The binder, an antibody Fv, covers a largely helical face of a LexA repressor DNA-binding domain-containing protein from Eubacteriales. Hydrophobic side chains and glycines lie alongside polar and acidic residues on this surface.

Target: MSDGRLSKKELAVVTGIVGFLHENGFPPTVRELCGLLGYSSTSTVHRYLKRLSENGVISYEPTKPRTLVFHGFID

Starting design: VH: QVQLQESGGGLVQPRGSLKLSCAASGFTFSYFRMNWVRQAPGKGLEWVARISSKFANYATYYADSVRDRFTISRDDSQSMLYLQMNNLKTEDTGIYYCVRLYKWGFESYWGQGTTLTVSS VL: DIQLTQSPSSLAVSAGEKVTMNCKSSQNLLDSILRINFLAWYRQKPGQSPKLLIYWGSFRASGVPDRFTGSGSGTDFTLTISSVQAEDLAVYYCKQDYGLPTFGGGTKLEIK

A model of the two together, with the target as the first chain:
Amino acid sequence: MSDGRLSKKELAVVTGIVGFLHENGFPPTVRELCGLLGYSSTSTVHRYLKRLSENGVISYEPTKPRTLVFHGFID
Amino acid sequence: QVQLQESGGGLVQPRGSLKLSCAASGFTFSYFRMNWVRQAPGKGLEWVARISSKFANYATYYADSVRDRFTISRDDSQSMLYLQMNNLKTEDTGIYYCVRLYKWGFESYWGQGTTLTVSS
Amino acid sequence: DIQLTQSPSSLAVSAGEKVTMNCKSSQNLLDSILRINFLAWYRQKPGQSPKLLIYWGSFRASGVPDRFTGSGSGTDFTLTISSVQAEDLAVYYCKQDYGLPTFGGGTKLEIK
Repeated sequence: MSDGRLSKKELAVVTGIVGFLHENGFPPTVRELCGLLGYSSTSTVHRYLKRLSENGVISYEPTKPRTLVFHGFID
Repeated sequence: QVQLQESGGGLVQPRGSLKLSCAASGFTFSYFRMNWVRQAPGKGLEWVARISSKFANYATYYADSVRDRFTISRDDSQSMLYLQMNNLKTEDTGIYYCVRLYKWGFESYWGQGTTLTVSS
Repeated sequence: DIQLTQSPSSLAVSAGEKVTMNCKSSQNLLDSILRINFLAWYRQKPGQSPKLLIYWGSFRASGVPDRFTGSGSGTDFTLTISSVQAEDLAVYYCKQDYGLPTFGGGTKLEIK
């Protein structure tokens, strides 16, 4: 079980989502997050999104694009 | 690994023109909005212009002090940012930075700057 | 057009002392939906390009030491350096990006 804090990697993912939302008015796709964050594989971003969703920081529908919602920081 | 390198500064007479360039590397350039920020000698920072990412259809924005005189543009295939400056004034003198400003969790990256001097 | 007013314009302290500087915005920088303040702090050392210290009002950028703390919300923001070191000699700028970006006038920090 996580200690309830966002890791550096999780914070980076959150900041990418929030930044894209604010700039564009719609959430990014997972592939776009990969490019924004500099990851070569979407599987890495999917892992972080799953953990963030389990902690209530975000929600999304994994099979539908642009469904990310930011709910706020745990800390 | 992210790098921004400005070029094209120089000495120009009032009402002259000059084009600045910025070479970018180390990130997916087309995904990020880009900015020019300037700093007059001994003065503070002044945002000059922004061009949005492909996601916002490359919309452009300008500070009032440069509107209609400056044109920001980009070439995503070459990862280049440009600033065309026309009808230059002495108050345009300063260091011009190519900047990926901090926005919503992205790290802020600044070039080393290129100097424009507008003097008669 | 959102104006940022920084105070003081300059100050001098001894190494190890606590420093506080302020940034006041003409408009509320807290986004009501995201609940995030669109305010950042930058440090510009002599002869160098600015470097990001704090984003979203209170979040430390990567690699920034714990002695730097951002606080405040809405229109009033504070940068605190808990124990100033010699390398902290710089001008500090706040910047907002709620609207089109604007910078404060800067606070020059000198070390005695």

Numbering runs sequentially along each chain. At the start, VH Tyr31 rests on target Glu32, Gly35 and Leu36, while VL gathers around target Val18, His22 and Phe73. All structures and binding outcomes here are computed predictions, not measurements. Each variant is compared with the baseline, the best design so far.

## VH Y31T/W104K

The predicted binding call for VH Y31T/W104K is a large loss. In the baseline, CDR-H1 Tyr31 covers the patch around target Gly35, and CDR-H3 Trp104 lies on target Gly19. Glycine leaves room for a flat ring against a helix, so removing these aromatics plausibly costs packing. The variant has no reliable placement, however, and neither edit can be blamed alone. The baseline stays.

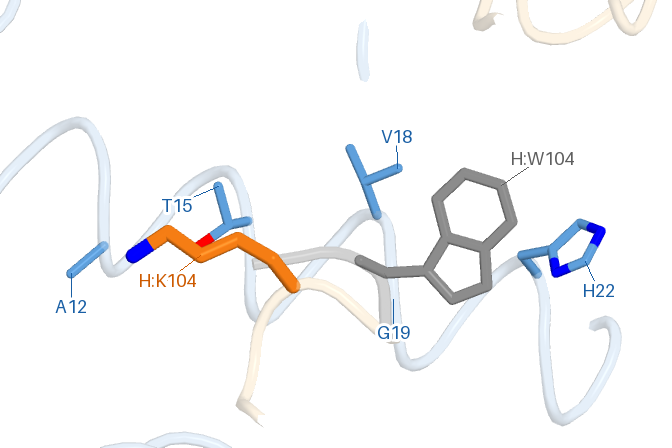
VH W104K, laid onto the baseline pose near target Thr15, Gly19 and His22, with the old side chain gray, the new one orange and target residues blue. In every panel, a dashed line is a polar contact in that particular model; the discussion ignores those that don't recur across predictions.

## VH Y31W/Y102F

In the VH Y31W/Y102F variant, the binder's modelled hold on the target is weaker. Position 31 gets a bulkier ring, and CDR-H3 Tyr102, which grazes target Thr15, loses its hydroxyl. The new pose is too uncertain to explain the result, but keeping both positions aromatic is apparently not enough. Both edits are dropped.

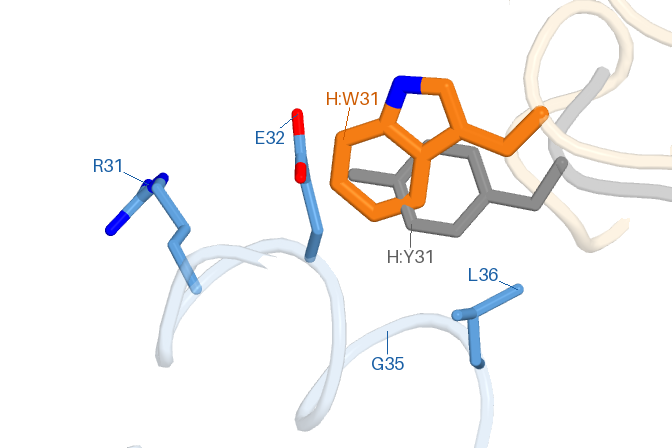
VH Y31W beside target Arg31, Glu32, Gly35 and Leu36.

## VL W56F

Predicted affinity after VL W56F: about unchanged. In CDR-L2, Trp56 lies against target Thr15, Val18 and Phe73. The smaller phenylalanine keeps Thr15 and Val18 but loses Phe73, suggesting that this extra reach matters little here. Trp56 stays.

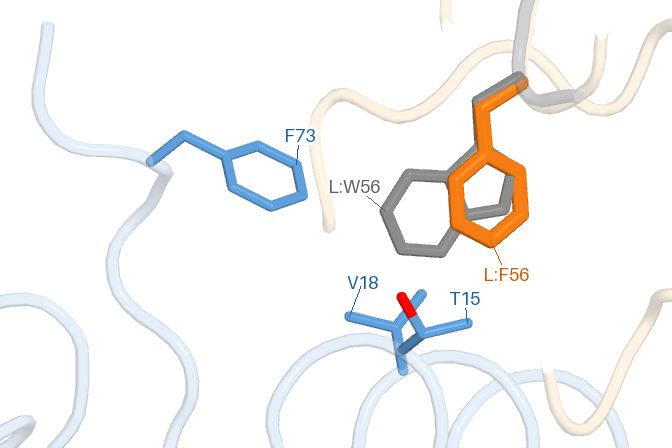
VL W56F with target Thr15, Val18 and Phe73.

## VH S53R/G105K

The computed binding call for VH S53R/G105K is a large loss. CDR-H2 Ser53 skims target Glu23 and Asn24, and CDR-H3 Gly105 skims target Thr15. Long cationic replacements may crowd these spots despite the nearby acid, though no dependable pose is available to confirm it. Neither edit is kept.

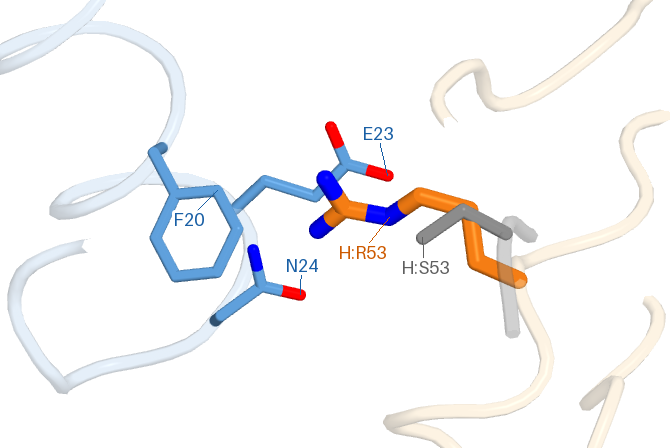
VH S53R, laid onto the baseline pose near target Phe20, Glu23 and Asn24.

## VH F32N/R33P

With VH F32N/R33P, the binder's predicted hold is stronger. In CDR-H1, Asn32 gives up the contact Phe32 makes with target Leu36, while Pro33 sits against target Glu23 as Arg33 did. Elsewhere, VH Arg50 gains a salt bridge to Glu23, VL Ile36 reaches target Phe70, and VL Trp56 reaches target Val14. Proline may stiffen the loop, and removing one arginine may let another pair with the acid, but the edits' effects cannot be separated. Both enter the baseline.

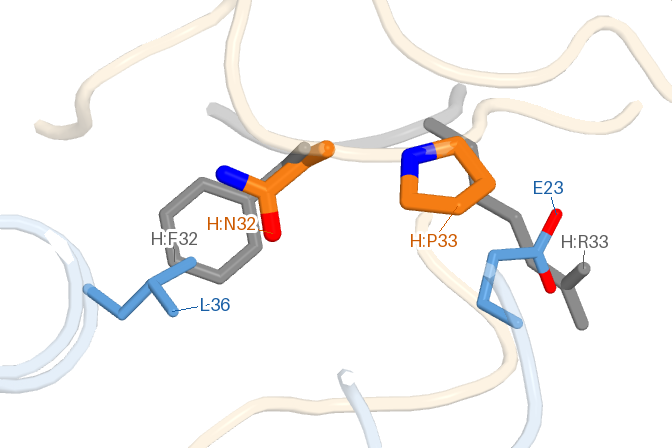
VH F32N/R33P with target Glu23 and Leu36.

## VL F38L/D97N

Expected affinity after VL F38L/D97N: sharply reduced. CDR-L1 Leu38 still meets target His22, but without the ring of Phe38. In CDR-L3, the backbone hydrogen bond from Asp97 to His22 fades to a glancing contact from Asn97. The recently gained VL contacts with target Phe70 and Val14 also vanish, so disturbing the fit around His22 may loosen VL more widely. The pair is discarded.

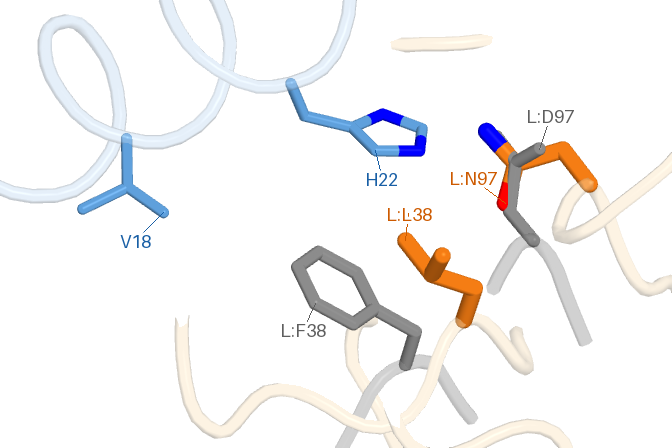
VL F38L/D97N beside target Val18 and His22.

## VH S53P/F106P

The modelled binding call for VH S53P/F106P is a loss. CDR-H3 Phe106 covers target Leu11, Ala12 and Thr15, whereas Pro106 only brushes Ala12. Pro53 loses serine's light touch on target Asn24. The binder shifts, gaining hydrogen bonds from VH Arg100 and Trp104 but losing the Arg50 salt bridge and some CDR-H1 packing. The new bonds apparently fail to compensate, and the baseline stands.

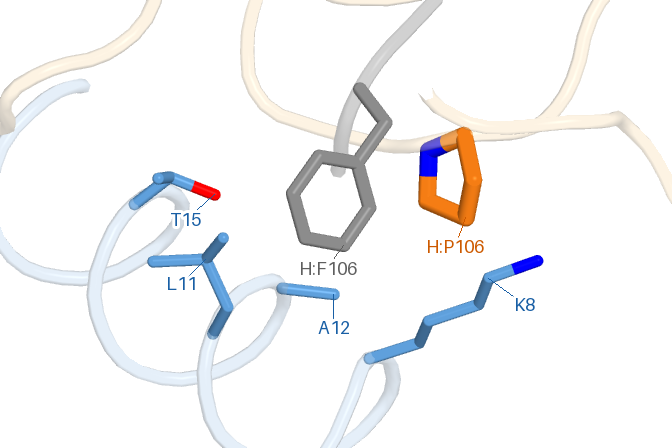
VH F106P with target Lys8, Leu11, Ala12 and Thr15.

## VH Y31E/A56Y

In the VH Y31E/A56Y variant, the computed hold is far weaker. Glu31 replaces a packed ring with a negative charge that could repel target Glu32. In CDR-H2, Tyr56 adds bulk where alanine just reaches target Glu23 and Asn24. With no trustworthy pose, either edit could be responsible. Neither carries forward.

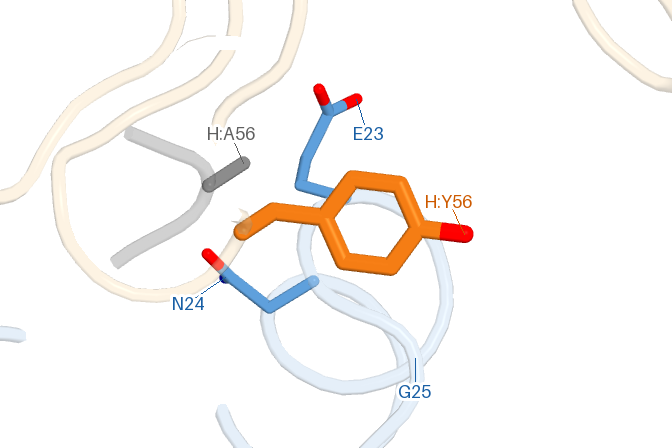
VH A56Y near target Glu23, Asn24 and Gly25.

## VL L34F

Predicted affinity after VL L34F: improved. In the current baseline, CDR-L1 Leu34 only grazes target Phe70 and Gly72. Phenylalanine settles against target Val18, Leu21, His22 and Phe70. Its broad ring probably fills a mostly hydrophobic recess between helix and loop better than leucine does. This single edit joins the baseline.

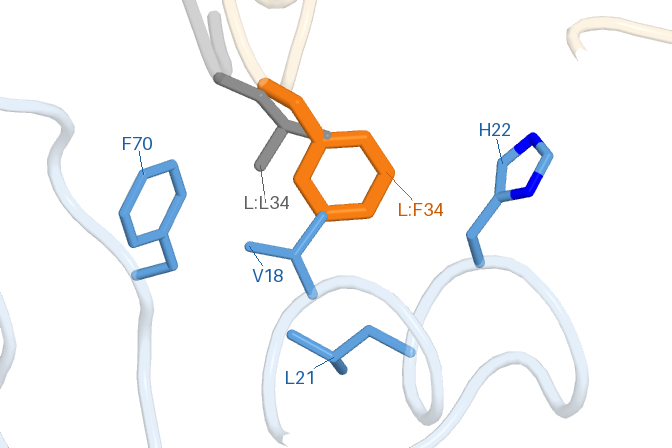
VL L34F with target Val18, Leu21, His22 and Phe70.

## VH T28F with VL F34A

The predicted binding call for VH T28F with VL F34A is a large loss. Phe28 lacks the hydroxyl with which CDR-H1 Thr28 hydrogen-bonds to the backbone of target Gly35. VL Ala34 lacks the ring that fills the recess beside target Leu21. Both removals could hurt, but the variant cannot be placed with confidence. It is set aside.

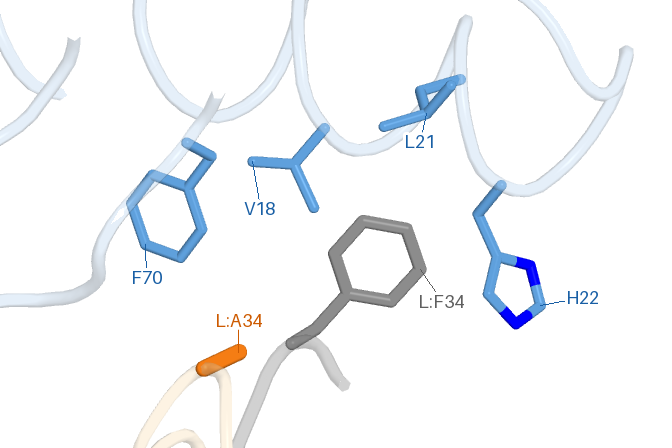
VL F34A with target Val18, Leu21, His22 and Phe70.

## VH Y102W with VL S58D

With VH Y102W and VL S58D, the expected hold is about the same. VH Tyr102 now only brushes target Leu36, and tryptophan finds no lasting contact. In CDR-L2, Asp58 skims target Met1 and Ser2, where serine has no stable partner. Both positions seem peripheral in this pose, and the baseline is retained.

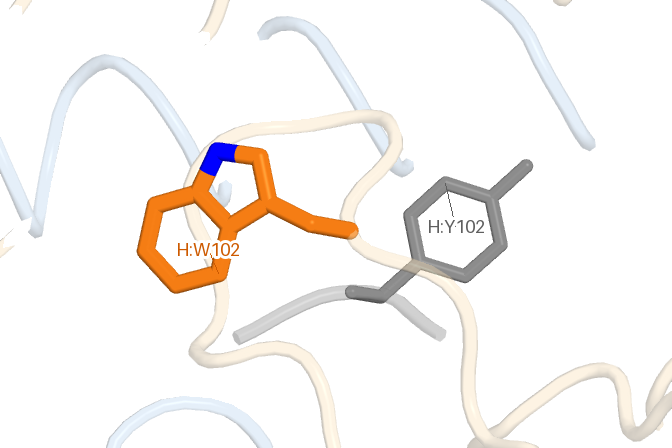
VH Y102W, with the old binder laid onto the new pose and no target residue close enough to draw.

## VH Y31H/P33N

Computed affinity after VH Y31H/P33N: greatly reduced. Histidine offers a smaller, more polar ring to the patch around target Gly35, and asparagine removes proline's constraint beside target Glu23. The new contacts cannot be read reliably. Every variant replacing VH Tyr31 fares worse, which suggests that it matters, although each carries a second edit. Tyr31 and Pro33 stay.

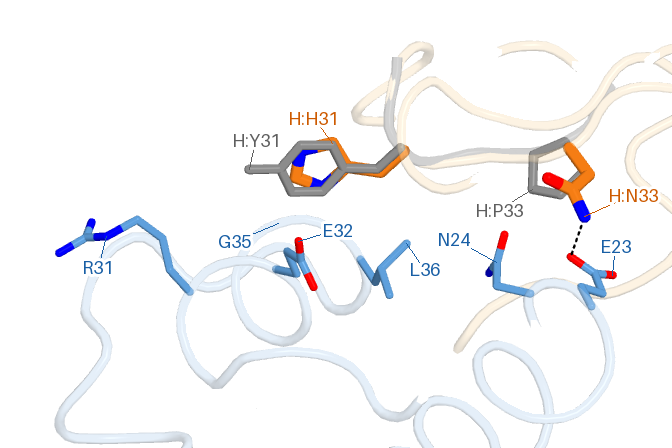
VH Y31H/P33N near target Glu23, Glu32, Gly35 and Leu36.

## VH F55Y/G105H with VL S58V

The modelled binding call for VH F55Y/G105H with VL S58V is a loss. CDR-H2 Tyr55 keeps phenylalanine's contacts with target Phe20 and Glu32, adds Asn24 and Phe26, and hydrogen-bonds to Glu32. VH His105 loses glycine's faint contact with target Thr15, while VL Val58 newly grazes target Met1. These mostly richer contacts do not explain the decline. None of the edits is kept.

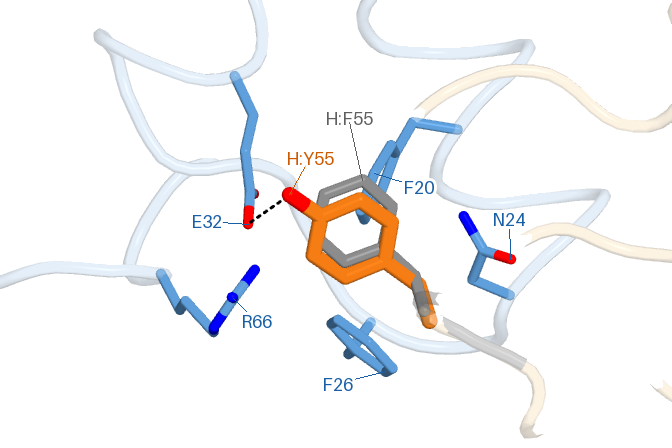
VH F55Y with target Phe20, Asn24, Phe26 and Glu32.

## VH K103E/W104Y/G105N

In the VH K103E/W104Y/G105N variant, the predicted hold is stronger. CDR-H3 Lys103 and Trp104 no longer have persistent target contacts in the baseline, and Gly105 only skims target Thr15. Now Glu103 brushes Thr15, Tyr104 lies over target Gly16, Gly19 and Leu36, and Asn105 makes a backbone hydrogen bond to Thr15.

Relative to this baseline, VH Phe106 also gains target Lys8 and Leu11, and the backbone bond from VL Asp97 to target His22 returns. The loop seems to seat better as a unit, and all three edits carry forward.

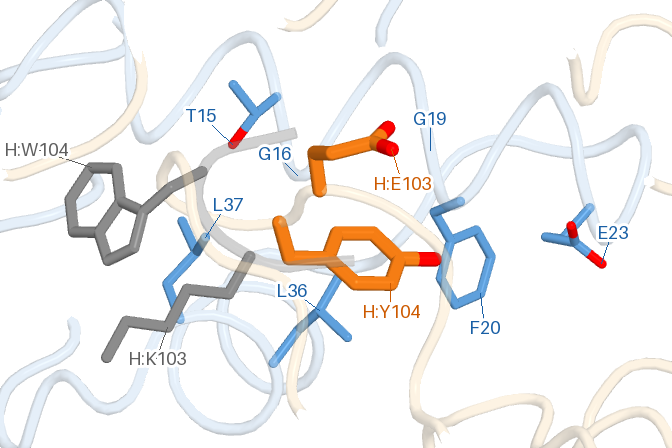
VH K103E/W104Y near target Thr15, Gly16, Gly19 and Leu36.

## VH A56L/Y104L

Expected affinity after VH A56L/Y104L: improved. Leu56 presses against target Glu23 and Asn24, which alanine scarcely reaches. Leu104 keeps target Leu36 but leaves the glycines, while VH Tyr102 gains packing against target His22 and Glu23 and a hydrogen bond to Glu23. A smaller residue at 104 may make room for Tyr102, although the benefit could also come from Leu56. Both edits are kept.

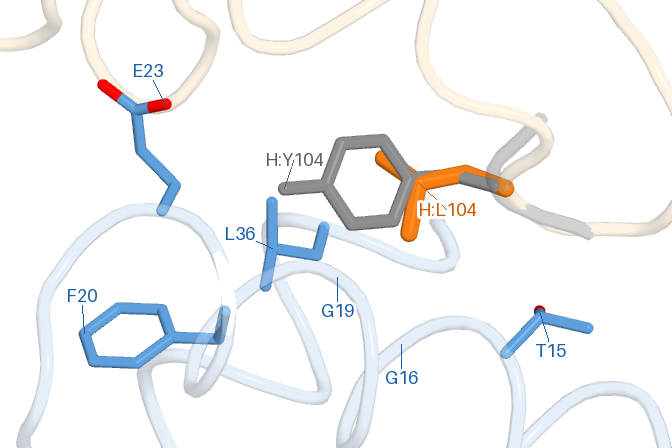
VH Y104L near target Gly16, Gly19, Glu23 and Leu36.

## The resulting design

The best design combines VH F32N/R33P/A56L/K103E/W104L/G105N with VL L34F. It is predicted to bind far better than the start, with a confidently modelled interface.

Final design: VH: QVQLQESGGGLVQPRGSLKLSCAASGFTFSYNPMNWVRQAPGKGLEWVARISSKFLNYATYYADSVRDRFTISRDDSQSMLYLQMNNLKTEDTGIYYCVRLYELNFESYWGQGTTLTVSS VL: DIQLTQSPSSLAVSAGEKVTMNCKSSQNLLDSIFRINFLAWYRQKPGQSPKLLIYWGSFRASGVPDRFTGSGSGTDFTLTISSVQAEDLAVYYCKQDYGLPTFGGGTKLEIK

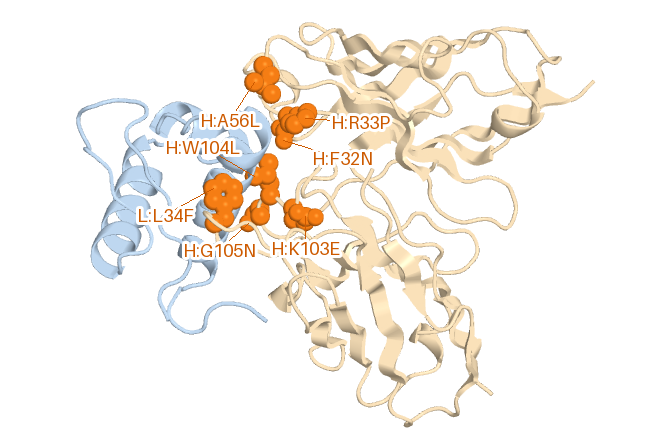
The final complex, with the target pale blue, the binder pale orange and side chains that differ from the start as orange spheres.

The predictions favor aromatic cover over the target's hydrophobic patches. The clearest case is VL Phe34 against target Leu21, His22 and Phe70. VH Tyr31 covers the target's Gly35 patch, and VH Phe106 spans target Lys8 to Thr15. VL position 56 accepted either tryptophan or phenylalanine in the starting design.

They also favor well-placed polar partners. VH Arg50 and Tyr102 engage target Glu23, flanked by nonpolar VH Pro33 and Leu56. VL Phe38 and Asp97 meet target His22, while VH Thr28 and Asn105 hydrogen-bond to target Gly35 and Thr15, respectively.

The changes to avoid, judging from combined edits, are replacing VH Tyr31, stripping the rings from VH 106, VL 34 or VL 38, and placing long cations at VH 53 and 105 together. Larger side chains are not always preferred: the best design has leucine at VH 104, where the start had tryptophan.